The starting design was a 114-residue nanobody (VHH) set against a thermonuclease family protein from Phenylobacterium sp., and the modelling found no position on the target in which it sat convincingly. All structures and binding effects described here were computed, and none should be taken as an experimental finding.

Target sequence: MPSYLGKGKTFSGPVTYVGDADSLCVAVGGRAPENLVEVRVADFYGPEINAPGGRDGKATLERIVKDRHVVCTAGRRSYDRVVATCRLGGVTIGDLMRGAGVEEGGNGR

Starting binder: QVQLVESGGGLVQAGGSLRLSCAASGSDIRNEIVGWYRQAPGKQRELVAAIFSNGRTAYADSVKGRFTLSRDNAKNTVYLQMNSLKPEDTAVYYCNVESEVDYWGQGTQVTVSS

A model of the two together, with the target as the first chain:
């Protein structure tokens, strides 16, 4: 993950991997693996992969964003991840996931 | 194979309205995510509105309150109602259907004059 990604910095690139309903990896410029940014999506609180709805949430996010170009604004770092608001074009991932009907919040996380 | 045909583009003055249509064949759009993208000269193609299989919609901030996406399942057609148009809405508008692969229409030009 690039060291220059602090709060308020923008980064963009293709989504190379989706971890669960609110976790993804964006490839930015530079060389792998240092060009990979692990993102926790700031505006969506999805179910964990092993909880009810977790596999469906992951699959939904994959359908929407995998291999597509997103633009993200970094918030705080959380250990090895950046909490960020990401957009596919002009639409936030949170709005896309809620539009797709993925439930959020309150699932024991 | 899915085929998408956009129509309804044209020249309109700022503040005016247009209604775009995307007629699909080869796939039942009730089961698909259908999006409208636009591409202005020198810019990347950007998603502005999407309608999901459950009928919910999502919009880019730049068009919220002005654009309305709807679906007519009997005609297998998605409509984008564009109101209060601005010169910055000038672009080629593309219909997209997300299935196992992405399908794209040919695009329809929208030009908003000041």
């Amino acid at each position: 993950m690039p060291s220059y990604l602090g709060k308020g910095k923008t980064f963009s690139g293709p989504v190379t991997y989706v971890g669960d309903a609110d976790s993804l990896c964006v490839a930015v410029g530079g060389r792998a693996p240092e060009n990979l940014v692990e993102v926790r999506v700031a505006d969506f609180y999805g179910p964990e992969i092993n909880a009810p709805g977790g596999r469906d949430g992951k699959a939904t996010l994959e359908r929407i964003v995998k291999d597509r170009h997103v633009v993200c604004t970094a918030g705080r770092r959380s250990y090895d991840r950046v909490v960020a608001t990401c957009r596919l074009g002009g639409v936030t991932i949170g709005d896309l996931m809620r539009g797709a009907g993925v439930e959020e919040g309150g699932n024991g996380r | 194979q899915v085929q998408l045909v956009e129509s309804g583009g044209g020249l309109v003055q700022a503040g005016g309205s247009l209604r775009l249509s995307c007629a699909a064949s080869g796939s039942d759009i009730r089961n698909e995510i259908v999006g409208w993208y636009r591409q202005a000269p020198g810019k990347q193609r950007e998603l502005v509105a999407a309608i999901f299989s459950n009928g919910r919609t999502a919009y880019a901030d730049s068009v919220k309150g002005r654009f309305t996406l709807s679906r007519d399942n009997a005609k297998n057609t998605v409509y984008l109602q564009m109101n209060s148009l601005k010169p910055e809405d000038t672009a080629v508008y593309y219909c997209n259907v997300e299935s196992e692969v992405d399908y794209w229409g040919q695009g329809t030009q929208v030009t908003v004059s000041s």

Residues are numbered sequentially along each chain, without an antibody numbering scheme. Each mutant was made from the best design so far, called the current lead, and compared with it.

The substitution F52->L in the binder's CDR2 produced looser predicted binding than the starting design. It exchanged a flat aromatic ring for a smaller, branched side chain. Neither version settled on the target, so the loss could not be traced to a contact.

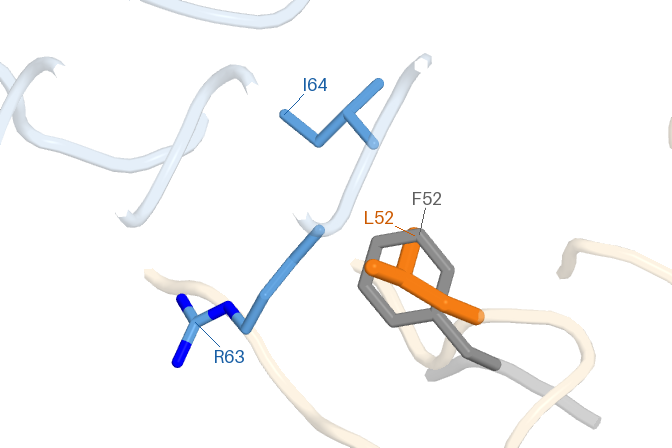
F52->L near target R63 and I64, with the old binder laid onto the new pose; in close-ups the old side chain is gray, the new one orange and the target's residues blue. Dashes in these pictures mark polar contacts in a single prediction; the discussion ignores those that don't recur across predictions.

Y59->F, also in CDR2, was predicted to preserve affinity for the target. The ring stayed and only its hydroxyl was removed. The binder's placement remained uncertain, and the starting design stayed the current lead.

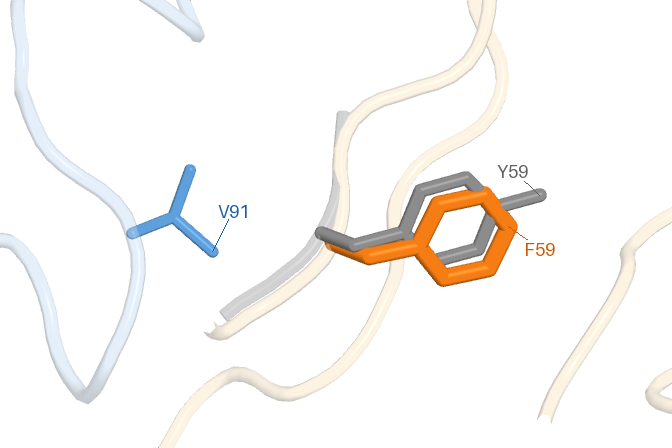
Y59->F, shown with target V91.

Modelled binding by the CDR3 mutant D102->N trailed that of the current lead. The substitution removed a negative charge while keeping nearly the same shape. With no reliable pose for either design, there was no contact to account for the result.

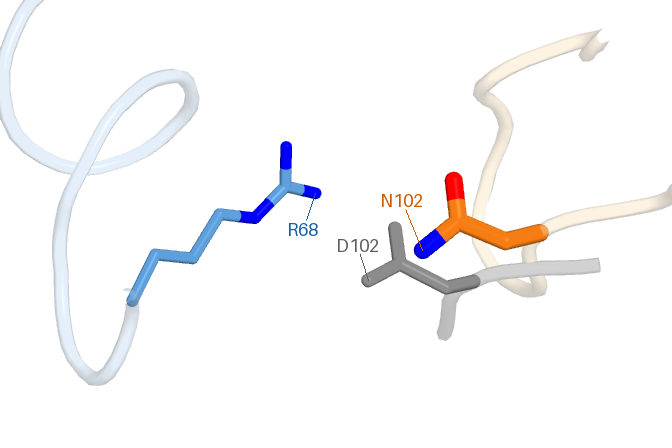
D102->N, shown with target R68.

For R56->T in CDR2, the prediction was weakened binding relative to the current lead. A long, positively charged side chain gave way to a short, beta-branched one. The binder again lacked a defined position, leaving the cause open.

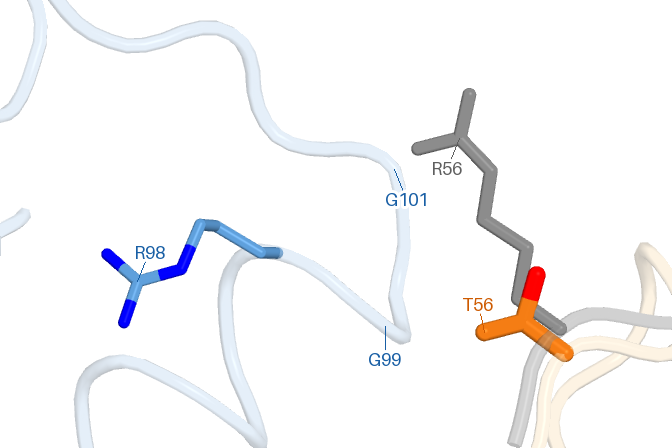
R56->T beside target R98, G99 and G101.

E98->F in CDR3 produced far tighter predicted binding than the current lead. With glutamate here the binder had no settled pose. With phenylalanine it docked, laying the ring against target I64, R68 and L88, while the backbone of binder F98 formed a hydrogen bond to target R68. Isoleucine, leucine and the aliphatic stem of an arginine offer a largely nonpolar surface, which probably suited a ring much better than a carboxylate that is costly to strip of water. This mutant became the current lead.

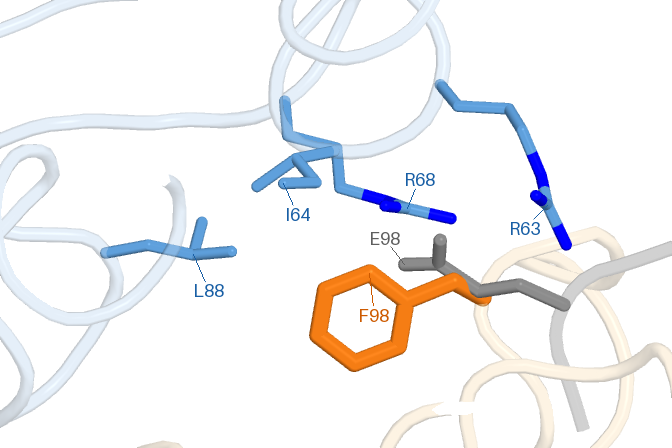
E98->F among target R63, I64, R68 and L88.

The combination of I33->L in CDR1, F52->N and F98->S was predicted to reduce affinity sharply. In the current lead, binder I33 rested against target R63, binder F52 covered target L96, G99 and A100, and binder F98 occupied the patch around target I64. The mutant had no dependable pose. Replacing both rings with small polar groups plausibly removed much of the hydrophobic interface, although the blame could not be divided among the three substitutions.

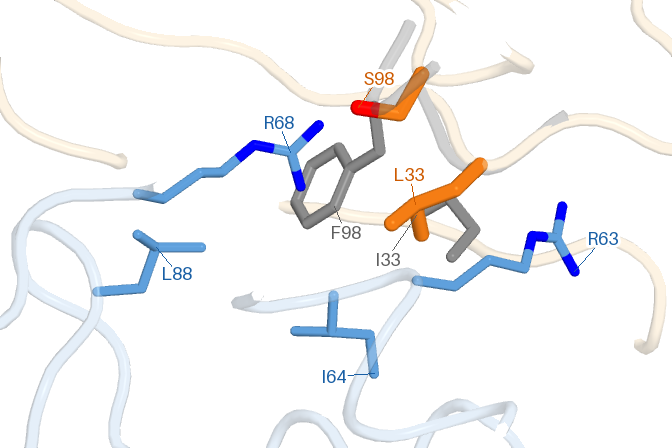
F98->S and I33->L with target R63, I64, R68 and L88, the mutant laid onto the earlier design's pose.

Predicted binding by the CDR2 mutant T57->E fell short of that of the current lead. The threonine had only grazed target G99, and the glutamate found no lasting partner. So slight a contact hardly explained the loss, and the added charge may have played a part.

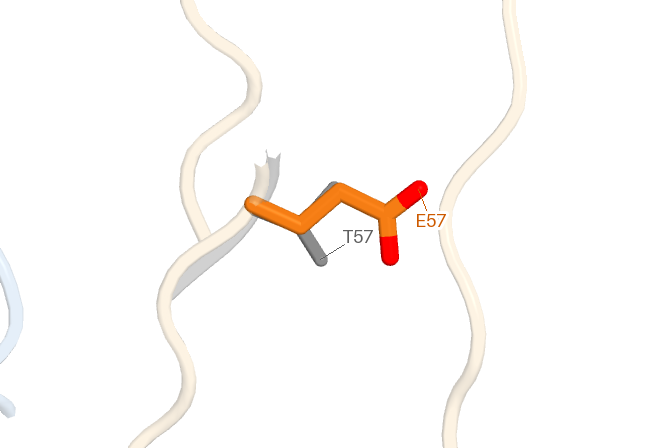
T57->E, with no target residue close enough to be drawn.

With I33->A, computed binding was weakened relative to the current lead. The isoleucine had leaned on target R63, but the alanine made no persistent contact. Elsewhere, binder F98 lost touch with target L88, binder L47 met target L96, and binder D61 moved away from the like-charged target D95. The bulk of I33 therefore seemed to serve both as a contact and as a support for the way the binder sat.

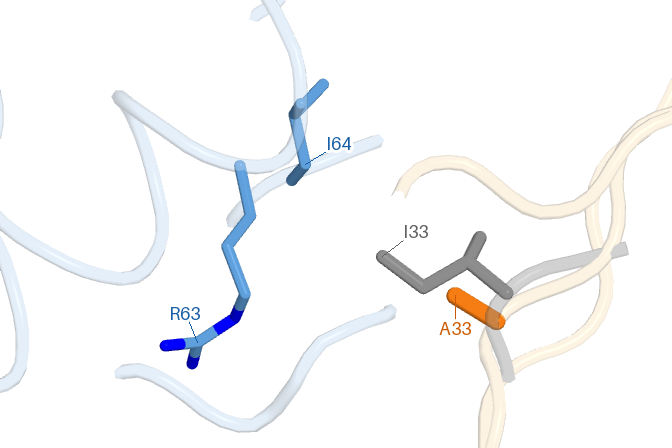
I33->A beside target R63 and I64.

F98->D produced far looser predicted binding than the current lead. The ring's contacts with target I64, R68 and L88 disappeared along with any well-defined pose. Aspartate thus behaved like the original glutamate. Although target arginines lay nearby, a negative charge was apparently no replacement for nonpolar surface.

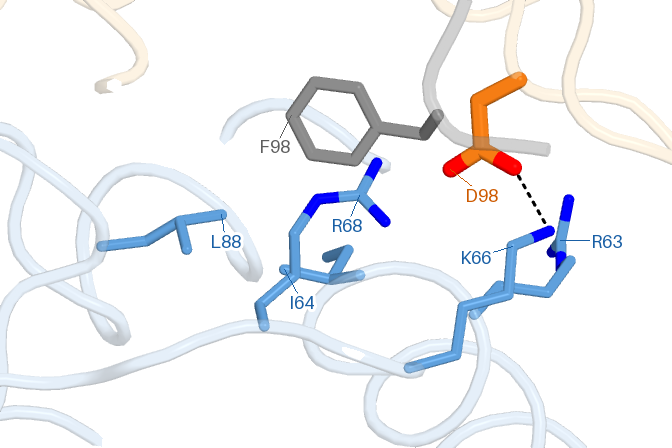
F98->D among target R63, I64, K66, R68 and L88.

R56->N was predicted to enhance affinity for the target. The arginine had lain against target G99 and formed a hydrogen bond to the backbone of target R98. The asparagine kept the contact with G99 and bonded to that residue's backbone instead, while binder D61 no longer sat close to target D95.

Glycine leaves the main chain of a helix exposed, and a short amide may have reached it with less loss of freedom than a long arginine. Shortness alone was probably insufficient, since threonine had fared worse, albeit in a binder without a settled pose. R56->N was carried forward with E98->F in the current lead.

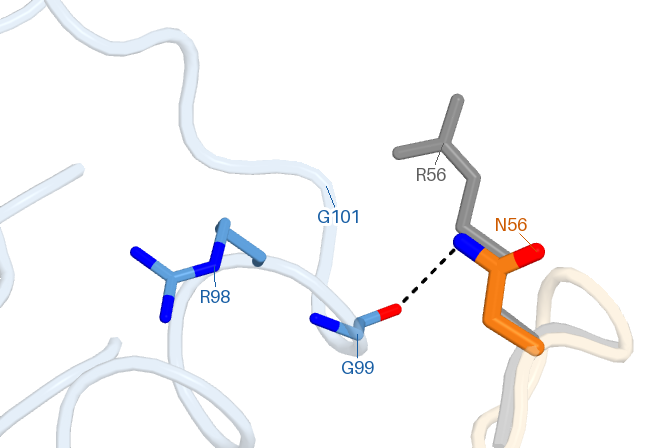
R56->N beside target R98, G99 and G101.

Modelled binding by the F98->N mutant lagged behind that of the current lead. The asparagine gave up the contacts with target I64, R68 and L88 and formed hydrogen bonds to target R63 through its side chain and backbone. Binder D102 also gained a salt bridge with target R68. These polar interactions kept the binder in place but evidently did not repay the loss of the buried ring.

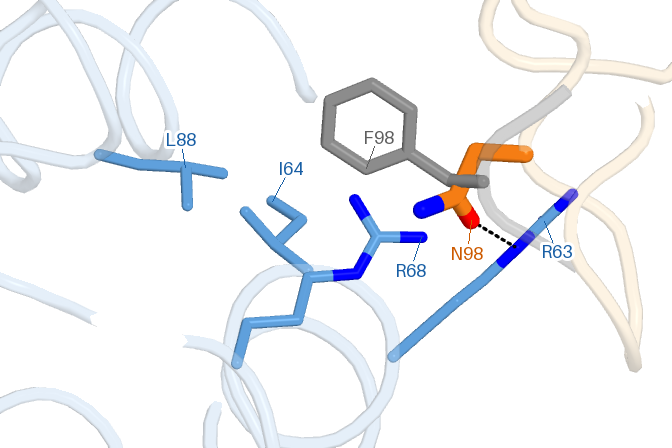
F98->N among target R63, I64, R68 and L88.

For F52->L, N54->Y and N56->L together, all in CDR2, the prediction was greatly weakened binding. In the current lead, binder F52 lay over target L96, G99 and A100, and both asparagines formed hydrogen bonds to the backbone of target G99. The mutant could not be placed with confidence. Losing the ring and both amides probably spoiled the fit to this helix, but their separate effects were not resolved.

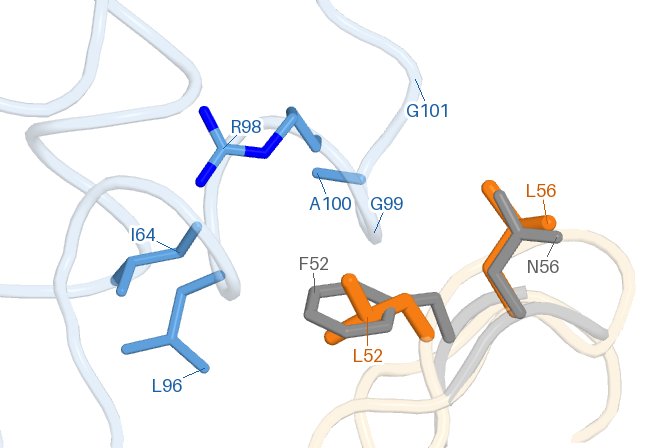
F52->L and N56->L with target I64, L96, R98, G99, A100 and G101, the mutant laid onto the earlier design's pose.

S53->A produced predicted binding about equivalent to that of the current lead. Although it lay between two interface residues of CDR2, neither the serine nor the alanine engaged the target consistently. The hydroxyl seemed dispensable, and the substitution was not kept.

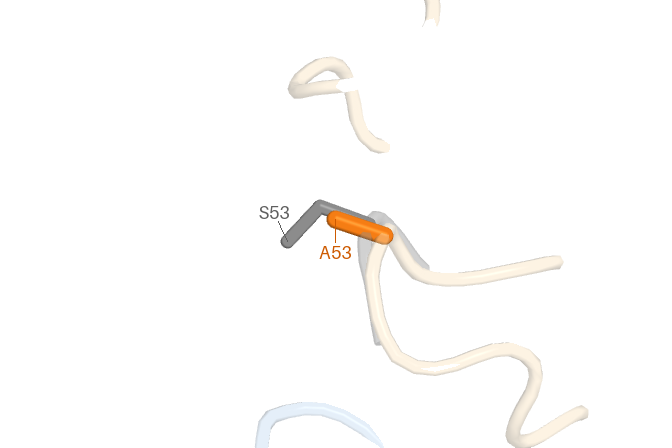
S53->A, with no target residue close enough to be drawn.

F98->Y was predicted to reduce affinity greatly. The tyrosine still met target I64 and L88, but both the packing and the backbone hydrogen bond with target R68 were lost, as was the bond from binder N54 to the backbone of target G99. The added hydroxyl may have found no room or partner, shifting the binder enough to disturb CDR2. An aromatic ring alone was not enough at this position.

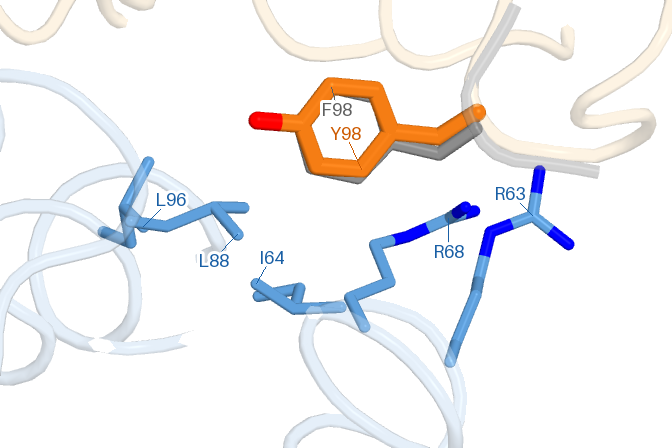
F98->Y among target R63, I64, R68, L88 and L96.

Computed binding by the mutant combining F52->Y, N54->H and A58->S trailed far behind that of the current lead. Binder Y52 kept the contacts with target L96, G99 and A100 and added a hydrogen bond to the backbone of L96. Binder H54 lost the asparagine's bond to target G99. Binder S58 bonded to the backbone of target D95, in place of the alanine's packing against D95 and L96.

Binder Y37 also gained a hydrogen bond to target R68, and binder V101 came to rest on that arginine. The new bonds may not have offset the burial of hydroxyls and the loss of the amide, though no single substitution could be held responsible.

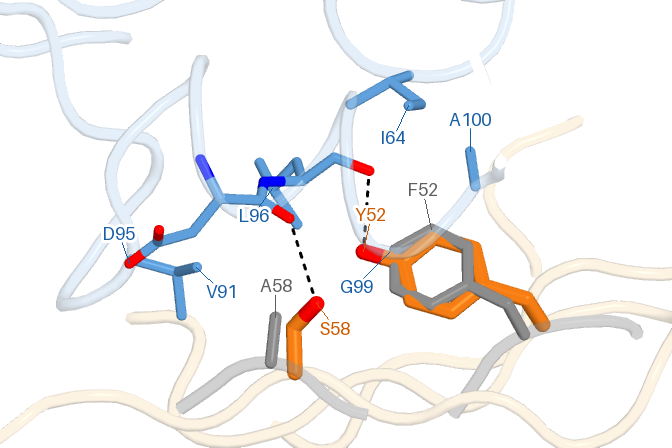
F52->Y and A58->S with target I64, V91, D95, L96, G99 and A100.

With D28->T in CDR1, T57->A in CDR2 and V101->N in CDR3, predicted binding improved relative to the current lead. Binder positions 28 and 57 had no stable contact before or after, and the asparagine gave up the valine's faint touch on target R68. Binder D61 returned to the vicinity of the like-charged target D95. The contacts did not explain the gain, and none of the substitutions was tested alone. All three were kept.

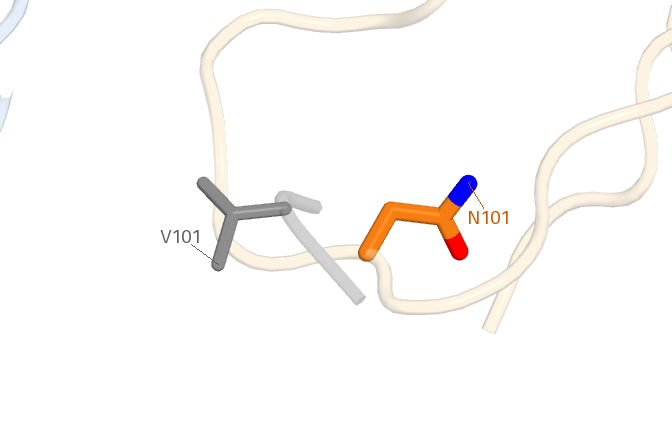
V101->N, with the old binder laid onto the new pose and no target residue close enough to be drawn.

That mutant was the best design overall. It carried D28->T, R56->N, T57->A, E98->F and V101->N, had a confidently modelled interface, and was predicted to bind far better than the starting design.

Final binder: QVQLVESGGGLVQAGGSLRLSCAASGSTIRNEIVGWYRQAPGKQRELVAAIFSNGNAAYADSVKGRFTLSRDNAKNTVYLQMNSLKPEDTAVYYCNVFSENDYWGQGTQVTVSS

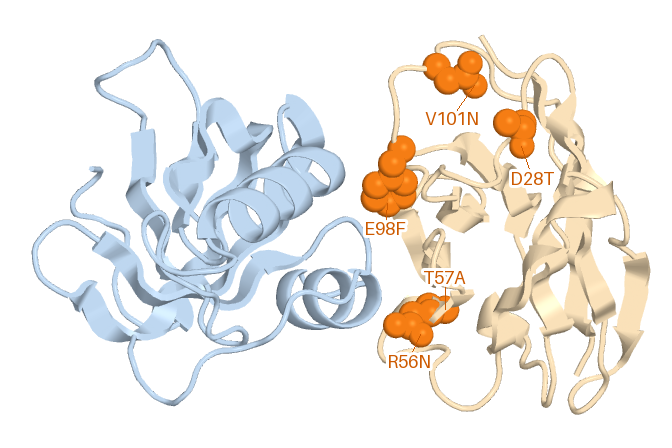
The whole final complex, with the target pale blue, the binder pale orange and the side chains that differ from the start shown as orange spheres.

The predictions favored a binder that covered the nonpolar surface formed by target I64, L88 and L96 with two phenylalanines. Binder F98, against target I64, R68 and L88, had the clearest support, since acidic residues, asparagine and even tyrosine all did worse there. Binder F52 lay on target I64, L96, G99 and A100, and every mutant that replaced it fared worse, though most carried other substitutions. Beside these rings, the models favored a bulky aliphatic residue at binder position 33 against target R63, and short amides at 54 and 56 for the backbone of target G99, with the evidence firmer for 56.

Other binder residues completed the modelled interface without being tested singly. A58 fitted against target D95 and L96, and the backbone of N31 bonded to target R63. In the framework, L47 lay on target L88 and V91 and made a main-chain hydrogen bond with target G90, which A60 also touched. Binder D61 and K64 formed salt bridges with target R87 and D95, respectively.

The substitutions to avoid, by these predictions, were those that put a charge or polar group at binder position 98, trimmed position 33 to alanine, or placed glutamate at 57. Mutants that gained hydrogen bonds while giving up nonpolar packing did worse, so the predictions favored keeping the phenylalanines snugly seated and arranging polar contacts around them.